# Designing a nanobody against AVID protein

Our target was AVID protein: LSDHILHVFFQAIPCNVTGVWRNELGSVLDIEVVGSELRGRYQSAVETAPGVTGPKQQAKLLGVTGNRGLQTSVAFSVLWEAGSCSSWVGQCFQLPDGMRVLKTLWMLRSVASCPADNWKSTRMGEDTFVFIS

Our starting nanobody, numbered sequentially along its chain, was: QVQLVESGGGLVQAGGSLRLSCAASGSISSFFAVGWYRQAPGKQREVVATSFRHGYKFYADSVKGRFTISRDNDKNTVDLQMNNLKPEDTADYYCRAEKLSKSFEIEAYWGQGTQVTVSS

Every structure and binding effect described here was computed, and none was measured.

## CDR3 and CDR2 at the target's strands

The E98->D variant, set against the starting design, our first reference, was predicted to be a far weaker binder. In the binder's CDR3, E98 had formed a salt bridge with target R22, and the mutant had no reliable pose. Aspartate keeps the charge but is one carbon shorter, so reach may have mattered.

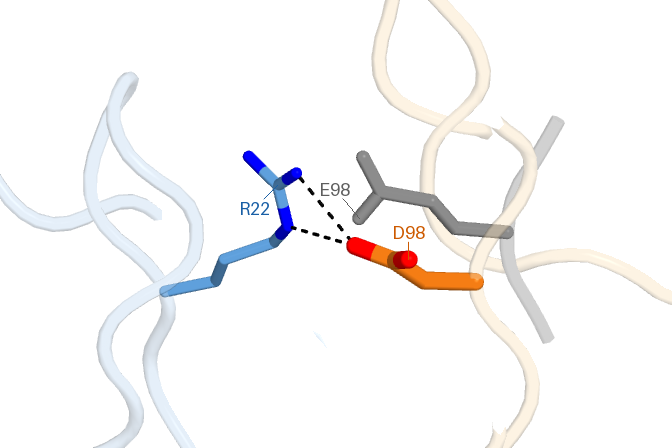
Binder change E98->D beside target R22, with the old side chain gray, the new one orange and target residues blue. Only one of the repeated predictions is pictured each time, with dashes for its possible hydrogen bonds; the text goes by what most predictions agree on, which may be fewer bonds.

Following F58->R + F104->Y + A108->V, the binder was predicted to hold the target far less tightly. Its F58 had rested against target E24, its F104 had covered target V20, V28, L29, D30 and R41, and its A108 had grazed target E47. No dependable complex emerged, and we could not single out a culprit.

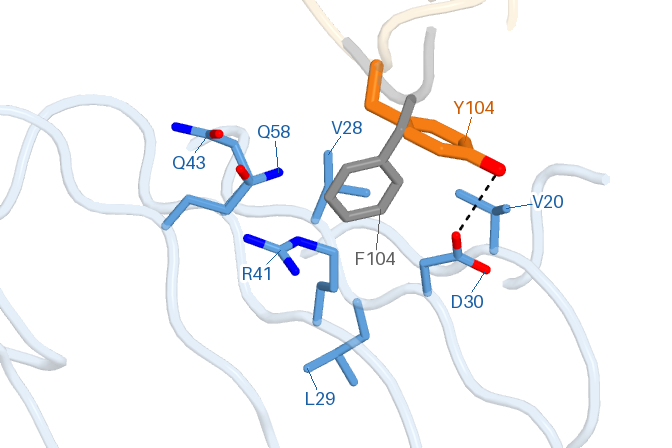
Binder change F104->Y with target V20, V28, D30 and R41.

R53->V + Y56->W + E105->Y was expected to weaken binding greatly. Binder R53 and E105 had only brushed the target, whereas Y56, in CDR2, had lain across target M99, V101, T128 and V130. Tryptophan may have been too bulky there, but the mutant's placement was uncertain and the other changes could have contributed.

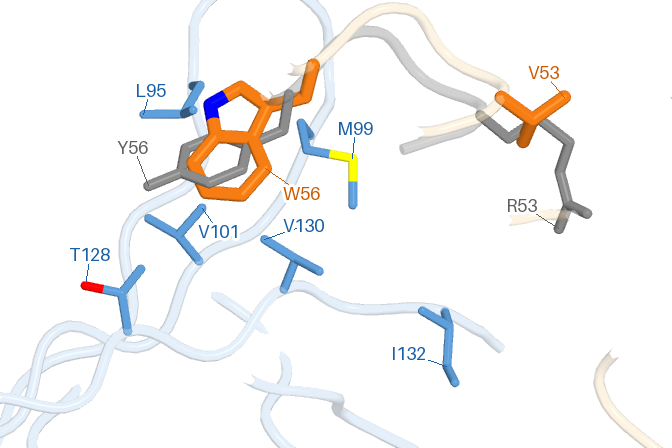
Binder changes Y56->W and R53->V with target M99, V101, T128, V130 and I132.

Introducing F52->Y + F104->E + E105->D left predicted binding about intact, and the reference stayed. Binder Y52 kept the ring's contacts with target R22 and V130 and added hydrogen bonds to R22 and E24. Binder E104 lost the old packing and sat near the like charge of target D30, while binder D105 remained peripheral. Gains and losses may have cancelled.

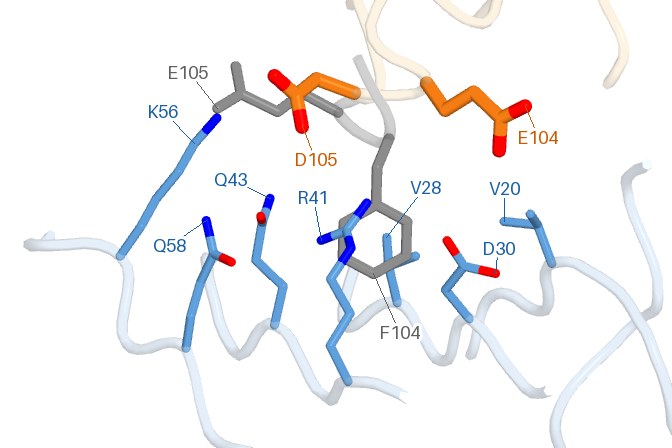
Binder changes F104->E and E105->D with target V28, D30, R41 and Q43.

F32->I + H54->N + F104->I likely made the binder neither tighter nor looser than the reference in the prediction, and was not kept. In CDR1, I32 only skimmed target I132, where F32 had pressed on both it and R22. Binder N54 still met target M99, and binder I104 retained only target V20. The contacts did not explain why so much lost packing was tolerated.

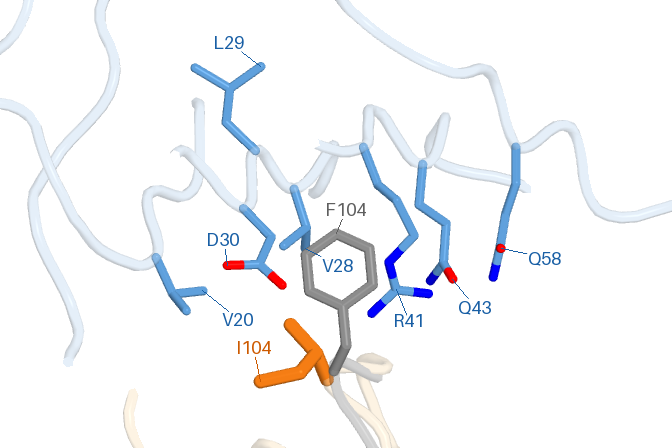
Binder change F104->I with target V20, V28, D30 and R41.

Consider Y56->V, which worsened predicted binding sharply. The binder's tyrosine had spanned a largely nonpolar patch, target M99, V101, T128 and V130, and the valine mutant found no convincing pose. A short, branched side chain probably could not cover that surface.

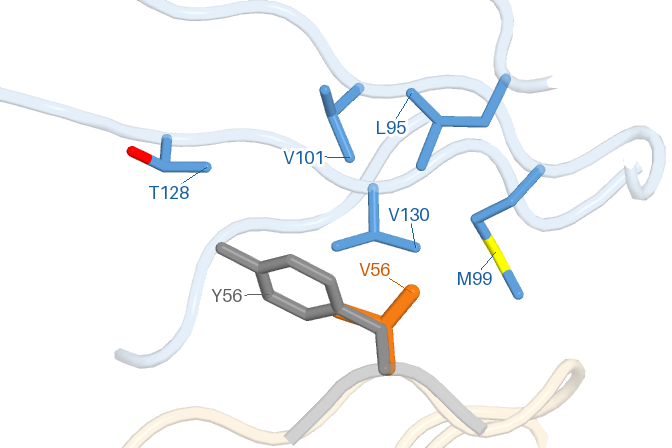
Binder change Y56->V with target L95, M99, V101, T128 and V130.

The R96->N variant, set against the reference, was modelled as a weaker binder. In CDR3, R96 had been close to the like charge of target R22, but had also formed a salt bridge with target E47. Losing that bridge perhaps outweighed any relief from repulsion, though we had no trustworthy mutant structure to check.

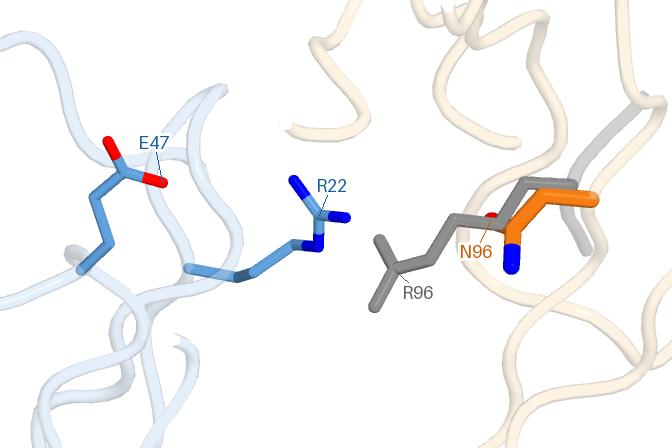
Binder change R96->N with target R22 and E47.

## The target's E24 loop and the strands around D30

Following F58->V, the binder was predicted to grip less tightly. Its CDR2 ring had leaned on target E24, and the mutant could not be placed with confidence. Valine may have been too short to reach that loop.

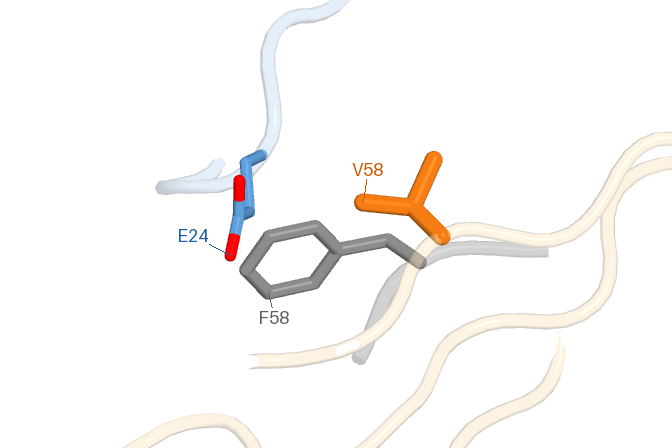
Binder change F58->V with target E24.

F58->Y + S103->R + F104->W was expected to improve binding, and this mutant became the reference. Binder Y58 still lay against target E24. In CDR3, S103 had lacked a steady partner, whereas R103 formed a salt bridge with target D30, despite the nearby positive charge of target R41.

Binder W104 kept target V20, V28, D30 and R41, gave up L29, and extended to Y42, Q43 and Q58, while binder L100 lost touch with target V20. Both the broader ring and the new charge pair plausibly helped, but neither was tested alone.

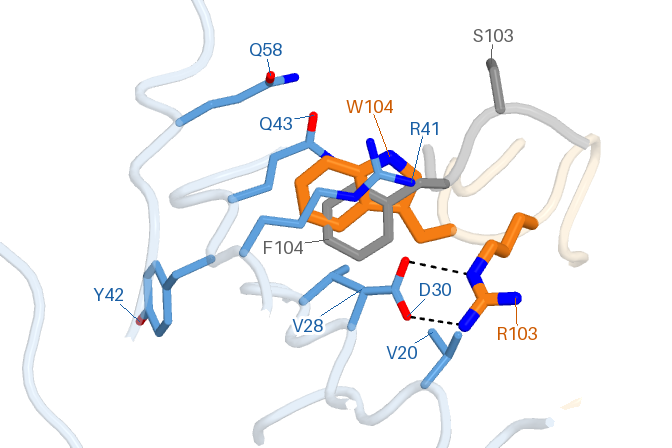
Binder changes F104->W and S103->R with target V20, V28, D30, R41, Y42, Q43 and Q58.

Introducing Y58->L raised predicted binding again, and we carried it into the reference. Binder L58 kept target E24 and added T128, while the neighbouring binder Y56 gained target L95. Leucine reaches farther than valine and is more flexible than a ring, which may have let it settle between loop and strand.

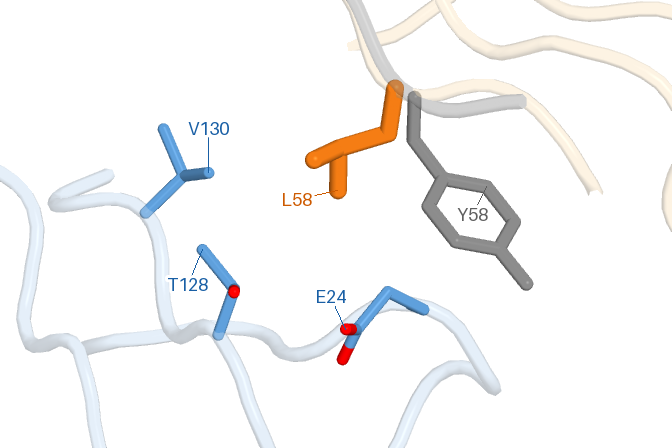
Binder change Y58->L with target E24, T128 and V130.

## Around the target's R22 and I132

E98->D, now tried on this reference, likely made a far looser binder according to the prediction. This time binder D98 kept the salt bridge with target R22, but binder L100 lost target I132, and framework residues Y37 and V47 picked up target E24. The shorter acid may have preserved its bridge only by drawing the binder into a poorer position.

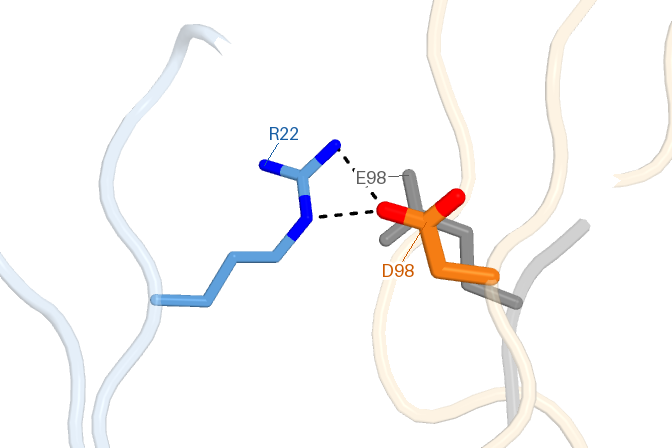
Binder change E98->D with target R22.

Consider F52->N, which worsened computed binding greatly. The CDR2 phenylalanine had sat against target R22 and V130, and with asparagine no clear binding arrangement appeared. A flat ring can lie against both an arginine and a nonpolar side chain, something a small amide probably could not match.

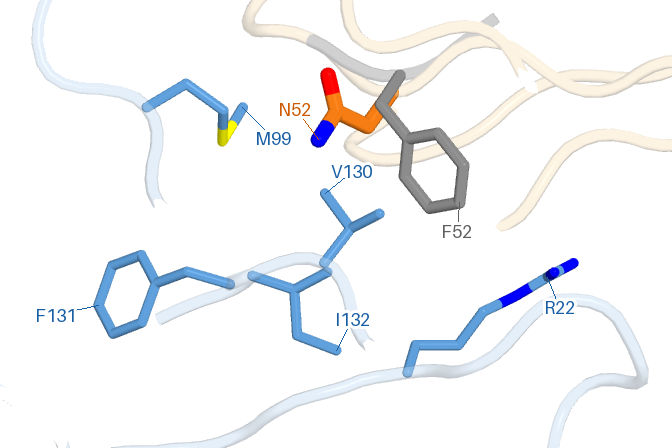
Binder change F52->N, laid onto the earlier design's pose, with target R22, M99, V130 and I132.

The L100->Q variant was a weaker predicted binder than the reference. In CDR3, Q100 still touched target I132, as leucine had, and added a hydrogen bond to target S133. Meanwhile, target V20 traded binder W104 for R103. The new bond perhaps did not repay the cost of taking a polar group out of water.

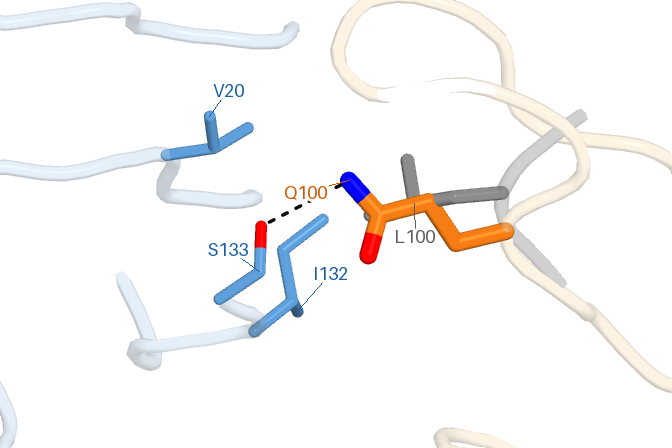
Binder change L100->Q with target V20, I132 and S133.

## CDR2 and the surface around the target's V130

Following F52->Y + Y56->G + A108->V, the binder was expected to bind far less tightly. Its pose was unresolved. Glycine removed the binder side chain that had covered target L95, V101, T128 and V130. That was the natural suspect, since Y52 had been tolerated in an earlier combination, although V108, near target E47, was never tested alone.

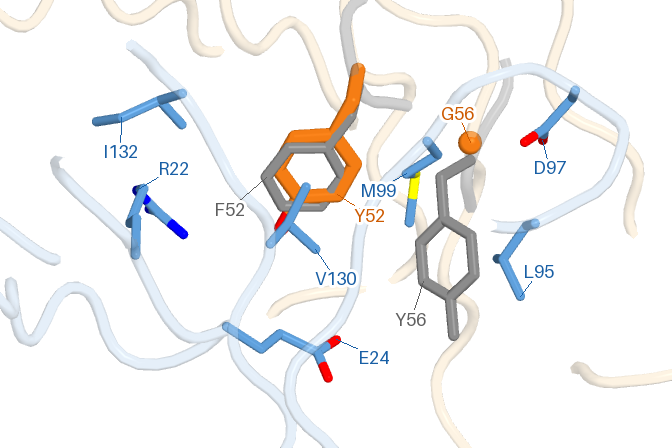
Binder changes Y56->G and F52->Y with target R22, E24, L95, M99 and V130.

F52->Q + Y56->E + R96->F was expected to weaken binding severely. The CDR2 rings that had met target V130 gave way to polar side chains, and no credible pose remained. Removing binder R96's charge near target R22 apparently did not compensate, but the effects could not be separated.

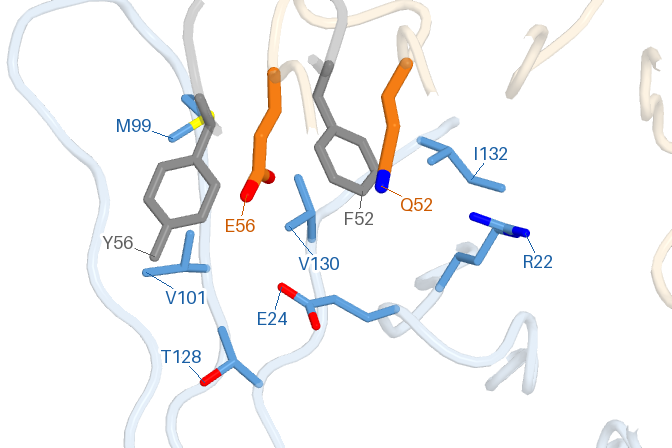
Binder changes Y56->E and F52->Q with target R22, M99, V101, T128 and V130.

Introducing T50->R lowered predicted binding steeply. In CDR2, T50 had made only glancing contact with target R22. A long, positive side chain may have crowded and repelled that arginine, though the mutant's position was too uncertain to tell.

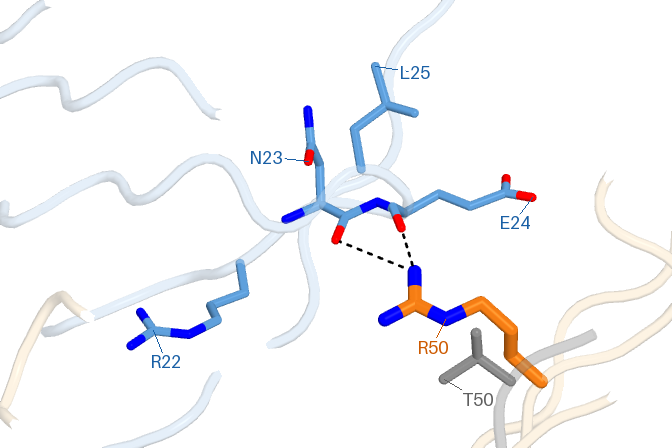
Binder change T50->R with target R22, N23, E24 and L25.

H54->S likely made the binder tighter than the reference in the prediction, and it was kept. Binder H54 had rested on target M99, whereas S54 only brushed target M99 and V130. The contacts did not explain the gain, though a smaller residue may have given the surrounding CDR2 room to settle.

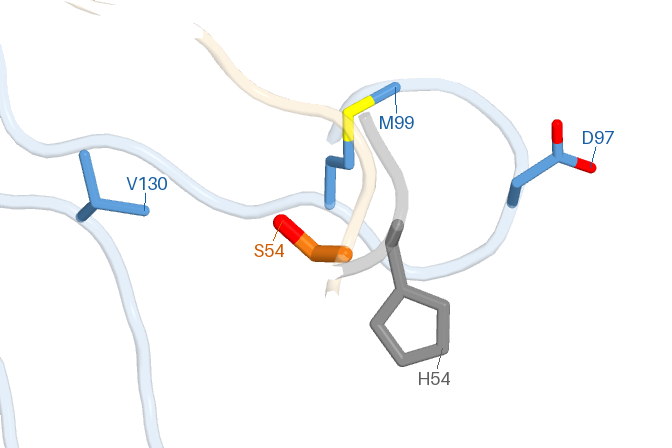
Binder change H54->S with target D97, M99 and V130.

## The whole interface

The best design overall carried H54->S + F58->L + S103->R + F104->W: QVQLVESGGGLVQAGGSLRLSCAASGSISSFFAVGWYRQAPGKQREVVATSFRSGYKLYADSVKGRFTISRDNDKNTVDLQMNNLKPEDTADYYCRAEKLSKRWEIEAYWGQGTQVTVSS

It was predicted to bind far better than the start, with moderate confidence in the modelled interface.

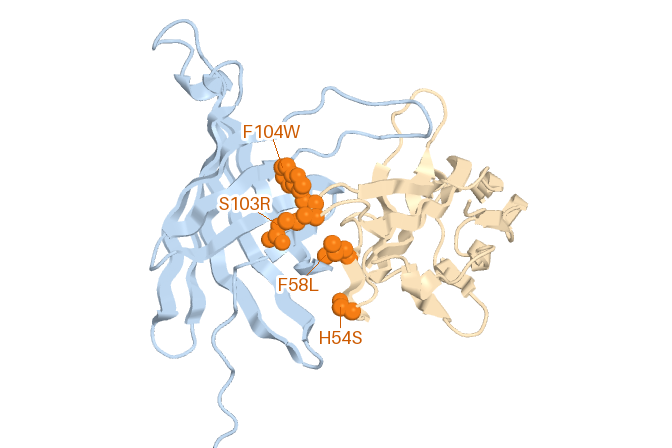
The final complex, with the target pale blue, the binder pale orange and side chains that differ from the start as orange spheres.

So what did this target want? In the binder's CDR2, the predictions favored an aromatic ring at 52 against target R22 and V130, and tyrosine at 56 across target L95, M99, V101, T128 and V130. Beside these they preferred a small serine at 54 and a leucine at 58 reaching target E24 and T128.

In CDR3, they favored full-length glutamate at 98 for target R22, nonpolar leucine at 100 for target I132, and keeping arginine at 96. Binder R103 and W104 were favored together around target D30, although position 104 had accepted quite different side chains in combination with other changes.

The predictions argued against shortening the binder's acid at 98, removing the rings at 52 or 56, and placing valine at 58, glutamine at 100 or arginine at 50.